Designing a nanobody against PemK

The target is the growth inhibitor PemK from an unclassified Desulfovibrio.

Target sequence: MVTFTVGTVVTVPFPFTDQSNAKIRPAIVLSVPGSNDCILCAVTSSSRWGSDSVSIKPENFKDGQLRKQESFALPAKLLTADNKILRRIGKLREEKTKELLAATRSLF

Starting nanobody, numbered sequentially along its chain: QVQLVESGGALVQPGGSLRLSCAASGFIDDIWLVRWYRQAPGKEREWVAGMLINIGITSYEDSVKGRFTISRDDARNTVYLQMNSLKPEDTAVYYCNVLADRSYWGQGTQVTVSS

Co-folded model of the target and the binder:
């Protein structure tokens, strides 16, 4: 049984269908509300959202990495996903995780 | 250039109700967050309500909780703010904000609550 914690970086098929037409996307676990699901924050390679995004770089990882030298978490783009479709690829350092959580809270 | 258009602002008596609408003048794909703000004369713009589209979570500023409801009609791709039990302090220009590929703002619609 794979256990996810807040700040874990995962891949998720999107859209959440069978895998025949889904694309694999990076995301960050922001909440674990129950035993079967996570709330994820979407990650993109595009810098076009500026201050509406949170920069993720290699130094921000406790372990693992993303392909790109810089990626952007989108604090407003939250998804619920079944744990069974997630694959762990790393973990963010605590300070970056806190930054991302704060950015999500500030949306309101 | 796509713009948001708010409508439904009016003059109403205290205790009355209004429903504000927010629609895009063109197509906006993959909307993540919708917010309503308001700005009273001589004051800074303040957040009123928000909705995280993909997970359906809504949140409200304390003074409007229980009186205002943010909602979305997927079929019409329109966002609403239902305002009940209106008070004079709700008088303001109300703005719709949509976050998608970028941040979009409307021009505002005037709500005036006066006897």
């Amino acid at each position: 049984m794979v256990t996810f914690t807040v700040g874990t970086v995962v891949t998720v098929p999107f859209p959440f269908t069978d895998q025949s037409n889904a694309k694999i996307r990076p995301a960050i676990v922001l909440s674990v509300p129950g035993s079967n699901d996570c709330i994820l924050c979407a990650v993109t390679s595009s810098s076009r959202w500026g201050s509406d995004s949170v920069s993720i770089k290699p130094e921000n990882f406790k372990d693992g990495q993303l392909r790109k030298q810089e990626s952007f978490a989108l604090p407003a783009k939250l998804l619920t996903a079944d744990n069974k479709i997630l694959r762990r690829i790393g973990k963010l350092r605590e300070e970056k995780t806190k930054e991302l959580l704060a950015a999500t809270r500030s949306l309101f | 250039q796509v713009q948001l258009v708010e409508s439904g602002g009016a003059l109403v008596q205290p205790g009355g109700s209004l429903r504000l609408s927010c629609a895009a003048s063109g197509f906006i794909d993959d909307i993540w967050l919708v917010r309503w703000y308001r700005q009273a004369p001589g004051k800074e713009r303040e957040w009123v309500a928000g909705m995280l589209i993909n997970i359906g979570i809504t949140s409200y500023e304390d003074s409007v909780k229980g009186r205002f409801t943010i909602s979305r009609d997927d079929a019409r791709n329109t966002v609403y703010l239902q305002m009940n039990s209106l008070k004079p302090e709700d008088t303001a220009v109300y703005y719709c904000n949509v976050l998608a590929d970028r941040s979009y703002w409307g021009q505002g619609t005037q709500v005036t609550v006066s006897s």

None of these binders has been made or tested, so every structure and binding effect is a prediction.

1. Problem: What does Trp32→Tyr + Asn54→Gly + Ala100→Val + Asp101→Gly do to the starting nanobody? Its Trp32, in CDR1, rests against the target's Trp49, Leu74, Ala76 and Lys77, while the other three residues only graze PemK. Solution: Predicted affinity falls sharply, and the starting design stays. No reliable binding arrangement emerges. Tyrosine may cover too little of the patch under tryptophan's double ring, but any of the four substitutions could contribute.

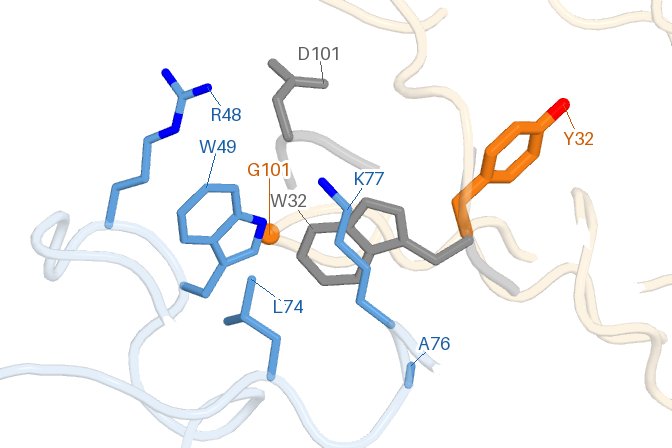
Trp32→Tyr and Asp101→Gly laid onto the earlier pose, with old side chains in gray, new ones in orange, and the target's Arg48, Trp49, Leu74, Ala76 and Lys77 in blue. These views use one predicted model apiece and draw its polar contacts as dashes; the text counts only contacts that most of the models share.

2. Problem: Asn54, in the binder's CDR2, brushes the target's Leu78 and Leu79. How does Asn54→Ala fare? Solution: Predicted affinity falls, so Asn54 stays. The variant cannot be placed on PemK with confidence. Such light contacts hardly explain the loss, though asparagine may help shape this version of the loop.

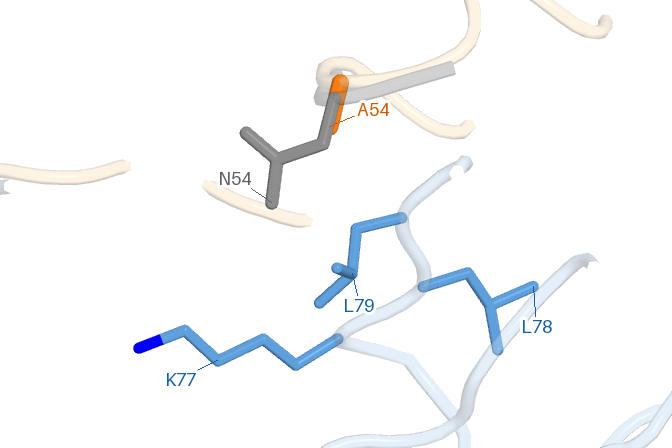
Asn54→Ala beside the target's Lys77, Leu78 and Leu79.

3. Problem: What happens with Ser103→Lys, at a CDR3 position that has no lasting contact with PemK? Solution: Predicted affinity rises, making this the best design so far. Lys103 forms a salt bridge with the target's Asp52. Its long, positively charged side chain probably helps by reaching a carboxylate too distant for serine.

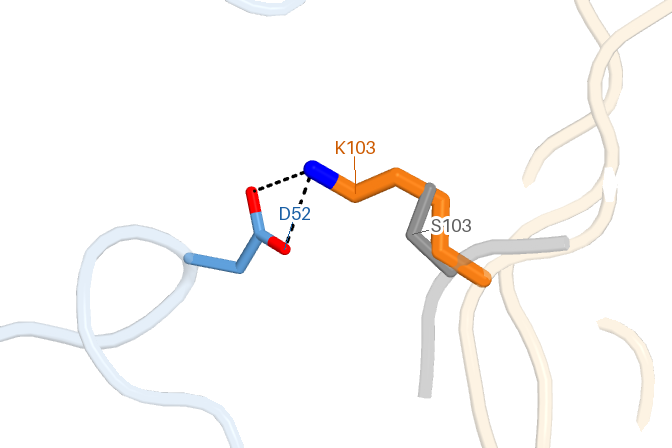
Ser103→Lys with the target's Asp52.

4. Problem: How does Trp32→Tyr + Asn54→Ser + Ile57→Leu + Lys103→Ser compare? The binder's Trp32 covers the patch around PemK's Trp49, Asn54 grazes PemK's Leu78, Ile57 in CDR2 has no stable partner, and Lys103 pairs with PemK's Asp52. Solution: There is a large fall in predicted affinity, and the set is dropped. The binding mode becomes uncertain. Serine cannot keep the salt bridge, and the ring at position 32 shrinks again, so both are plausible causes.

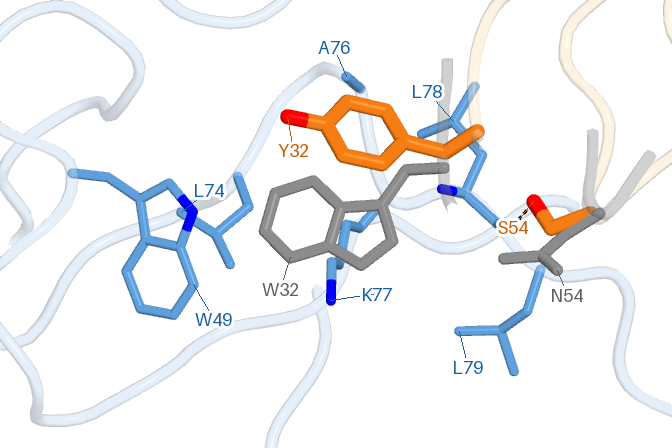
Trp32→Tyr and Asn54→Ser near the target's Trp49, Leu74, Ala76, Lys77, Leu78 and Leu79.

5. Problem: The binder's Ser59, in CDR2, lies against the target's Phe108. What comes of adding a charge with Ser59→Asp? Solution: Predicted affinity holds about level, and serine is retained. Aspartate touches the same ring and finds no charged partner, which may be why it adds nothing.

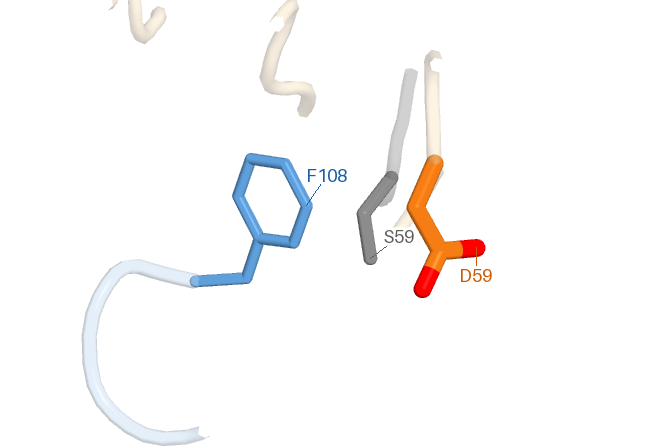
Ser59→Asp next to the target's Phe108.

6. Problem: Ile55 in CDR2 meets a hydrophobic patch made of the target's Ile39, Leu78 and Leu79. Does moving its branch point with Ile55→Leu matter? Solution: Predicted affinity hardly moves, so Ile55 remains. Of that patch, leucine keeps only Leu78. The binder's Arg35 trades its hydrogen bond to PemK's Leu107 for a salt bridge with PemK's Asp52. The binder's Asn54 bonds to the target's Leu78 backbone, Ile57 takes over from framework Trp47 on the target's Phe108, and Leu33 leaves the target's Leu107. These gains and losses seem to cancel.

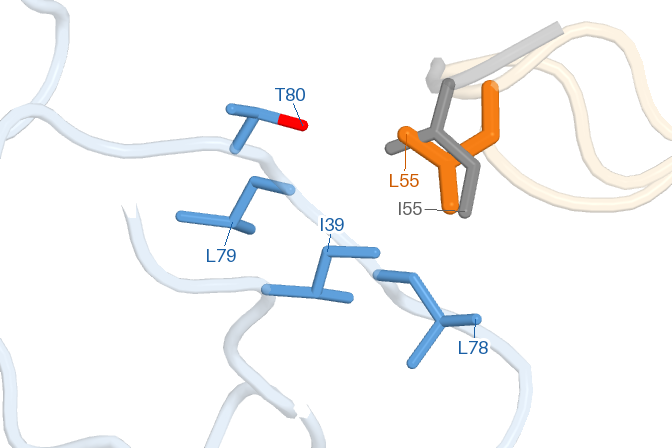
Ile55→Leu among the target's Ile39, Leu78, Leu79 and Thr80.

7. Problem: In CDR1, Asp30 forms a salt bridge with the target's Lys77, and Arg35 hydrogen-bonds to the backbone of the target's Leu107. What follows from Asp30→Ser + Arg35→Tyr? Solution: Predicted affinity falls steeply, and neither is kept. The modelled complex is too uncertain to read. Serine lacks the charge for the bridge, and a rigid tyrosine may be unable to reproduce arginine's bond, but the two effects cannot be separated here.

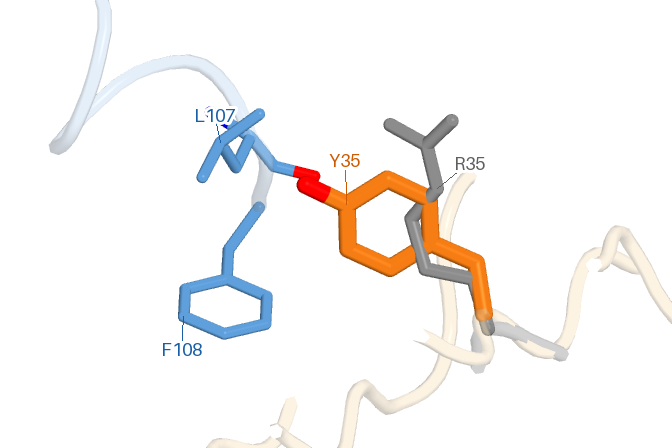
Arg35→Tyr laid onto the earlier pose, by the target's Leu107 and Phe108.

8. Problem: What is the effect of Asp30→Ser + Leu33→Ser + Leu52→Ser + Leu99→Asp, spanning all three binding loops? Asp30 pairs with the target's Lys77. Leu33 and Leu52 both touch the target's Ala76 and Phe108, with Leu33 also reaching its Leu107, while Leu99 skims its Trp49, Asp52 and Ala76. Solution: The set is discarded after a large fall in predicted affinity. No dependable pose remains. Small polar serines probably strip away hydrophobic packing, and the new Asp99 may repel the target's Asp52.

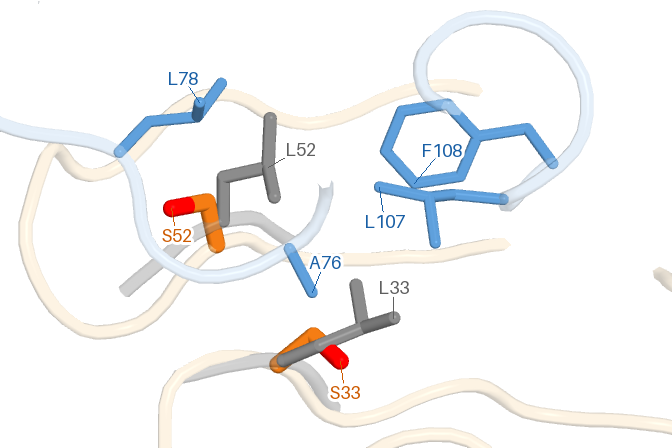
Leu52→Ser and Leu33→Ser laid onto the earlier pose, with the target's Ala76, Leu78, Leu107 and Phe108.

9. Problem: The binder's Arg35 bonds to the target's Leu107 backbone, and Asp101 in CDR3 has a backbone hydrogen bond with the target's Arg48. Where does Arg35→Asn + Asp101→Thr lead? Solution: Predicted affinity falls far below that of the best design so far, which stands. The variant's placement is unclear. Asparagine is probably too short to stand in for arginine, though threonine could also disturb CDR3.

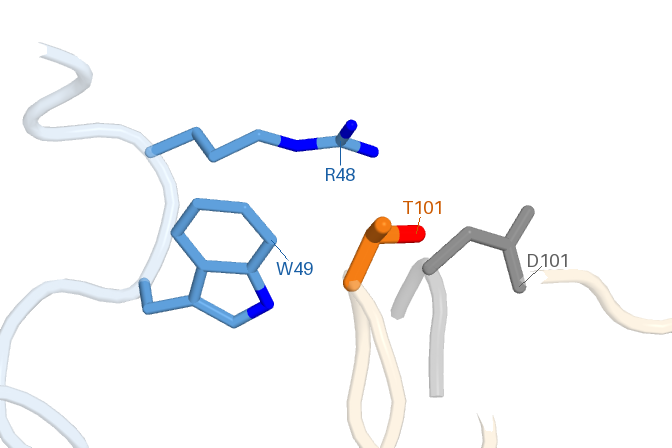
Asp101→Thr laid onto the earlier pose, near the target's Arg48 and Trp49.

10. Problem: What if Arg35→Glu alone reverses the charge of the binder residue that bonds to PemK's Leu107? Solution: Predicted affinity falls heavily, and arginine stays. No convincing complex forms in the prediction. Arginine can donate hydrogen bonds to a backbone carbonyl, whereas a charged glutamate cannot. This isolated result suggests that losing Arg35 also contributes in steps 7 and 9.

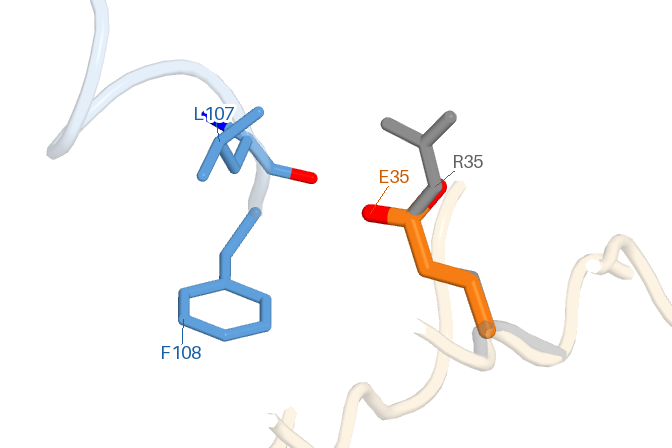
Arg35→Glu laid onto the earlier pose, beside the target's Leu107 and Phe108.

11. Problem: The binder's Trp32 spans the target's Trp49, Leu74, Ala76 and Lys77. How does Trp32→Glu, an acid near that lysine, perform? Solution: The fall in predicted affinity is large, so tryptophan remains. There is no trustworthy pose to inspect. Any attraction to lysine apparently cannot replace a broad ring on this mostly nonpolar patch, a reading that also fits both tyrosine variants.

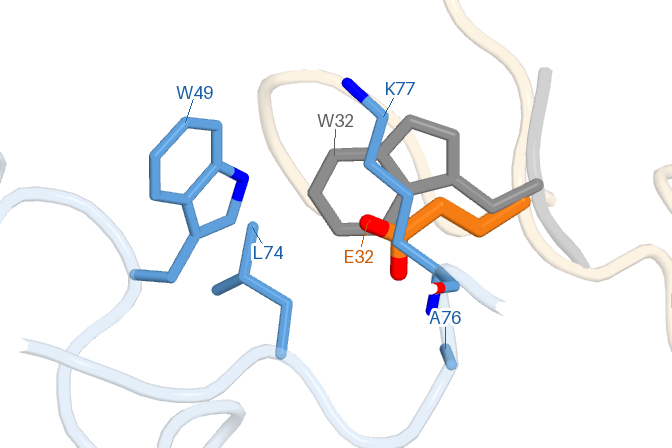
Trp32→Glu laid onto the earlier pose, with the target's Trp49, Leu74, Ala76 and Lys77.

12. Problem: Leu99 in CDR3 only skims the target's Trp49, Asp52 and Ala76. What does Leu99→Phe change? Solution: Predicted affinity rises, and Phe99 joins the best design so far. The ring sits firmly against all three residues, probably filling space that leucine leaves open. The binder's Lys103 also settles against PemK's Asp52, while the binder's Leu52 loses contact with PemK's Ala76.

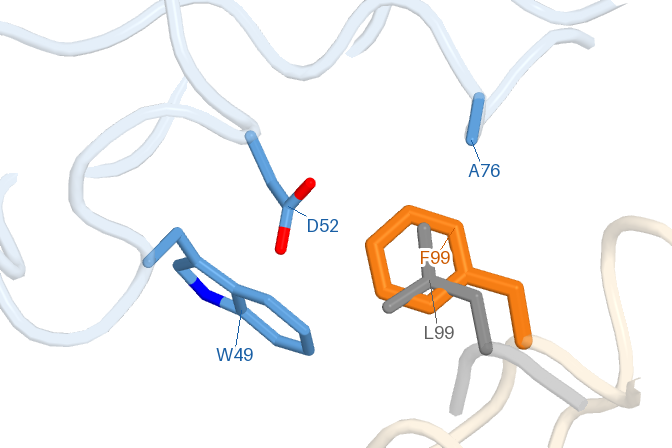
Leu99→Phe with the target's Trp49, Asp52 and Ala76.

13. Problem: The binder's Leu52 now touches the target's Leu78 and Phe108, and Ala100 in CDR3 brushes the target's Trp49. What does Leu52→Tyr + Ala100→Gln bring? Solution: Predicted affinity falls, and the pair is set aside. Tyr52 hydrogen-bonds to the target backbone at Pro75 and Thr104 and lies against PemK's Ala76, Leu78 and Phe108, while Gln100 grazes its Lys77. However, the binder's Asp30 loses its bridge to that lysine, and Trp32 loses the target's Trp49 and Leu74. The disruption in CDR1 may outweigh the new bonds, and either substitution could cause it.

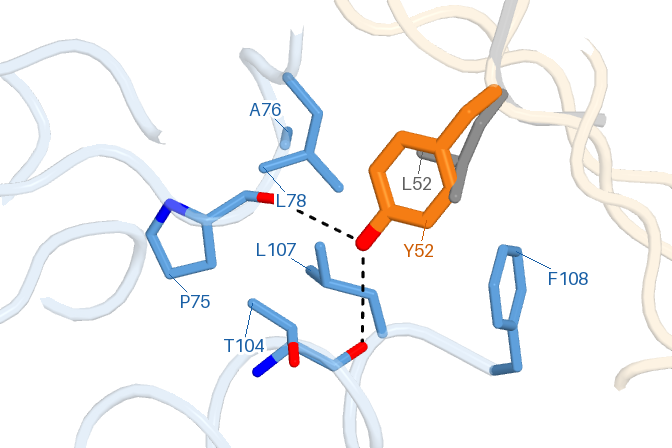
Leu52→Tyr amid the target's Pro75, Ala76, Leu78, Thr104, Leu107 and Phe108.

14. Problem: Gly50 in CDR2 lightly touches the target's Phe108, and Asp101 in CDR3 has its backbone bond with the target's Arg48. How does the interface respond to Gly50→Trp + Asp101→Trp? Solution: Predicted affinity falls a long way, leaving the best design so far unchanged. The nanobody has no well-defined position on PemK. There may be no room for tryptophan where glycine sits, and the second substitution removes a negative charge near an arginine.

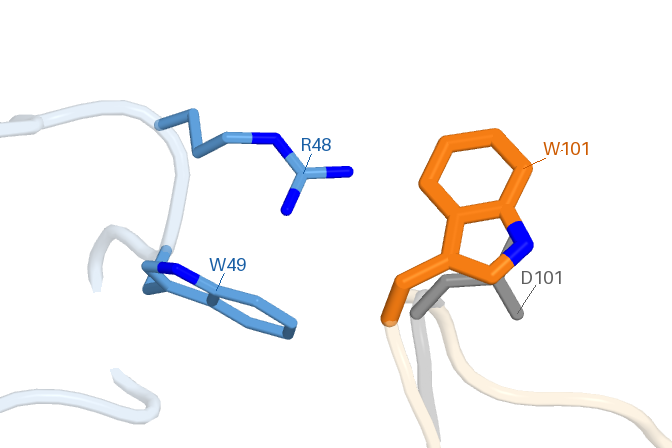
Asp101→Trp laid onto the earlier pose, by the target's Arg48 and Trp49.

15. Problem: What about Leu52→Tyr + Arg102→Gly? The binder's Leu52 rests on the target's Leu78 and Phe108, and Arg102 in CDR3 just reaches the target's Trp49. Solution: Predicted affinity rises, and both are carried forward. Tyr52 keeps leucine's contacts, adds PemK's Ala76 and bonds to its Pro75 backbone, while Gly102 grazes its Arg48 and Trp49. The binder's Asp101 exchanges its backbone bond for a salt bridge with that arginine, and Arg35 and Phe99 press against the target's Leu107, although Asp30 loses its bridge. The larger ring may fill its site better, and removing Arg102 may ease repulsion from PemK's Arg48. The contrast with step 13 suggests that the accompanying CDR3 substitution matters.

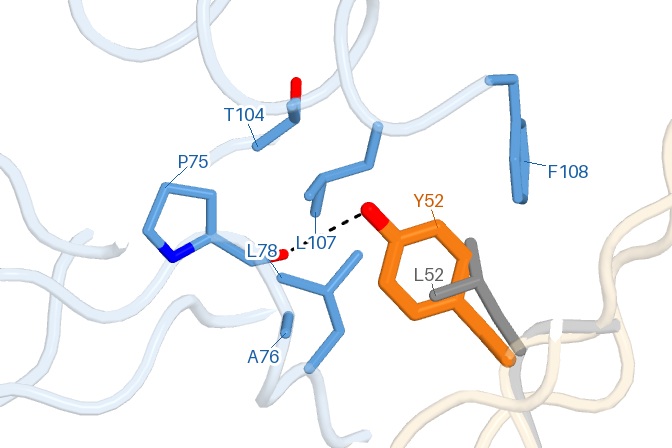
Leu52→Tyr with the target's Pro75, Ala76, Leu78, Thr104, Leu107 and Phe108.

16. Problem: What results from Tyr52→Phe + Gly102→Ala? It removes the binder hydroxyl that bonds to PemK's Pro75 and adds a methyl where glycine grazes PemK's Arg48 and Trp49. Solution: Predicted affinity is essentially unchanged, so Tyr52 and Gly102 stay. Phe52 loses the bond but keeps the ring contacts and adds the target's Leu107, against which Arg35 stops packing. Ala102 has no persistent contact, Asp30 regains its bridge, and Asp101 returns from salt bridge to backbone bond. The ring may matter more than the hydroxyl, though these shifts could mask a cost.

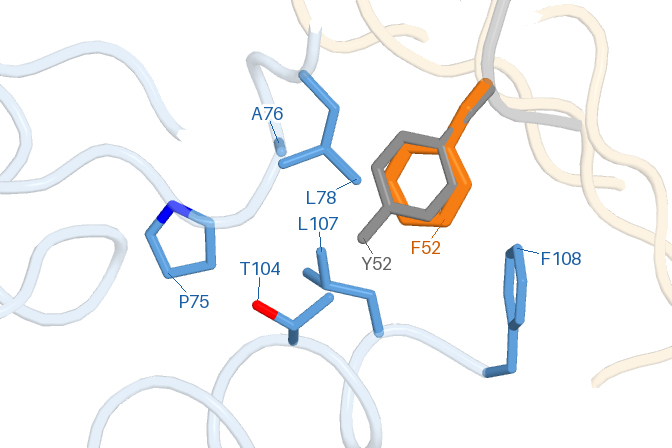
Tyr52→Phe near the target's Pro75, Ala76, Leu78, Thr104, Leu107 and Phe108.

17. Problem: Thr58 in CDR2 makes no regular contact with PemK. What does the more hydrophobic Thr58→Ile do? Solution: Predicted affinity stays about the same, and threonine is kept. Isoleucine does not engage the target either, which probably explains the indifference.

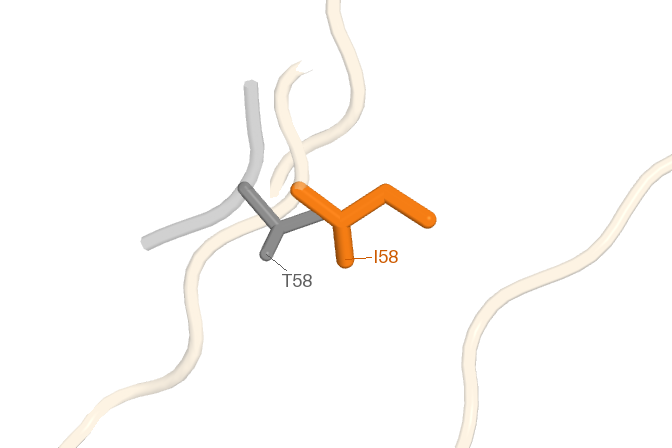
Thr58→Ile, with no target residue close enough to draw.

18. Problem: How does Val34→Ala + Ile53→Val + Asn54→Ala + Ile57→Leu turn out? Val34 in CDR1 and Ile53 in CDR2 have no lasting target contacts, while Asn54 and Ile57 graze the target's Leu78 and Ile39, respectively. Solution: Predicted affinity rises, and all four are kept. Leu57 lies against the target's Phe108, and Tyr52 gains a bond to the target's Thr104 backbone. Ala34 and Val53 stay out of contact, and Ala54 still just brushes PemK's Leu78. The loops may settle more snugly, but no single substitution can take the credit. Since Asn54→Ala alone is unfavorable in step 2, its cost seems either outweighed here or dependent on its neighbors.

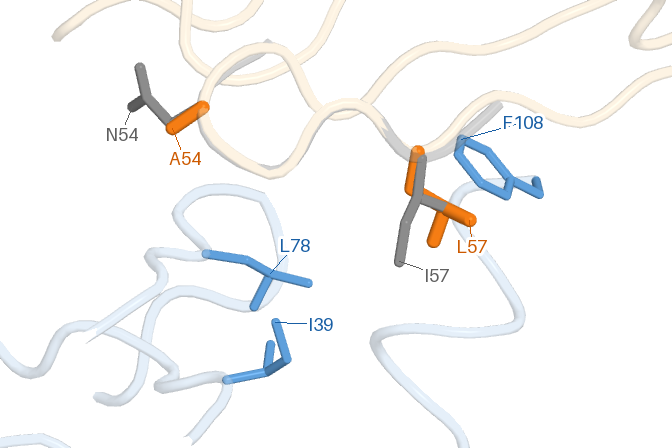
Ile57→Leu and Asn54→Ala with the target's Ile39, Leu78 and Phe108.

Step 18 gives the best design overall, with a confidently modelled interface and predicted affinity far above the starting nanobody's. It carries Val34→Ala + Leu52→Tyr + Ile53→Val + Asn54→Ala + Ile57→Leu + Leu99→Phe + Arg102→Gly + Ser103→Lys.

Final sequence: QVQLVESGGALVQPGGSLRLSCAASGFIDDIWLARWYRQAPGKEREWVAGMYVAIGLTSYEDSVKGRFTISRDDARNTVYLQMNSLKPEDTAVYYCNVFADGKYWGQGTQVTVSS

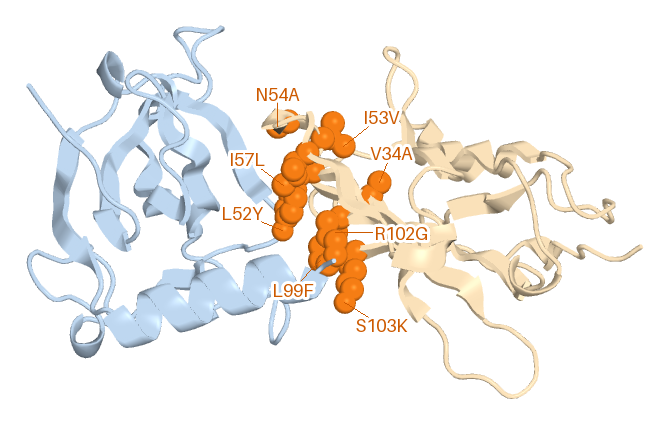
The final complex, with PemK in pale blue, the nanobody in pale orange and side chains that differ from the start as orange spheres.

Against PemK, the predictions favor aromatic side chains gathered around the target's Ala76. The binder's Trp32 and Phe99 cover the side toward the target's Trp49, and tyrosine or phenylalanine at binder position 52 covers the side toward the target's Leu78 and Phe108, provided the CDR3 sequence suits it. The binder's hydrophobic Leu33, Trp47 and Leu57 also surround that Phe108, while isoleucine or leucine at position 55 meets Leu78.

Around this core, the favored binder has arginine at 35 for the target's Leu107 backbone, lysine at 103 for its Asp52, and aspartate at 101, beside a small residue at 102, for its Arg48. The salt bridge from the binder's Asp30 appears dispensable, and positions 58 and 59 tolerate the substitutions tried. The predictions argue most directly against replacing Trp32 or Arg35. With less certainty, because these substitutions come in groups, they also disfavor small polar or acidic residues at binder positions 33, 52 and 99, glutamine at 100, and tryptophan at 50 and 101.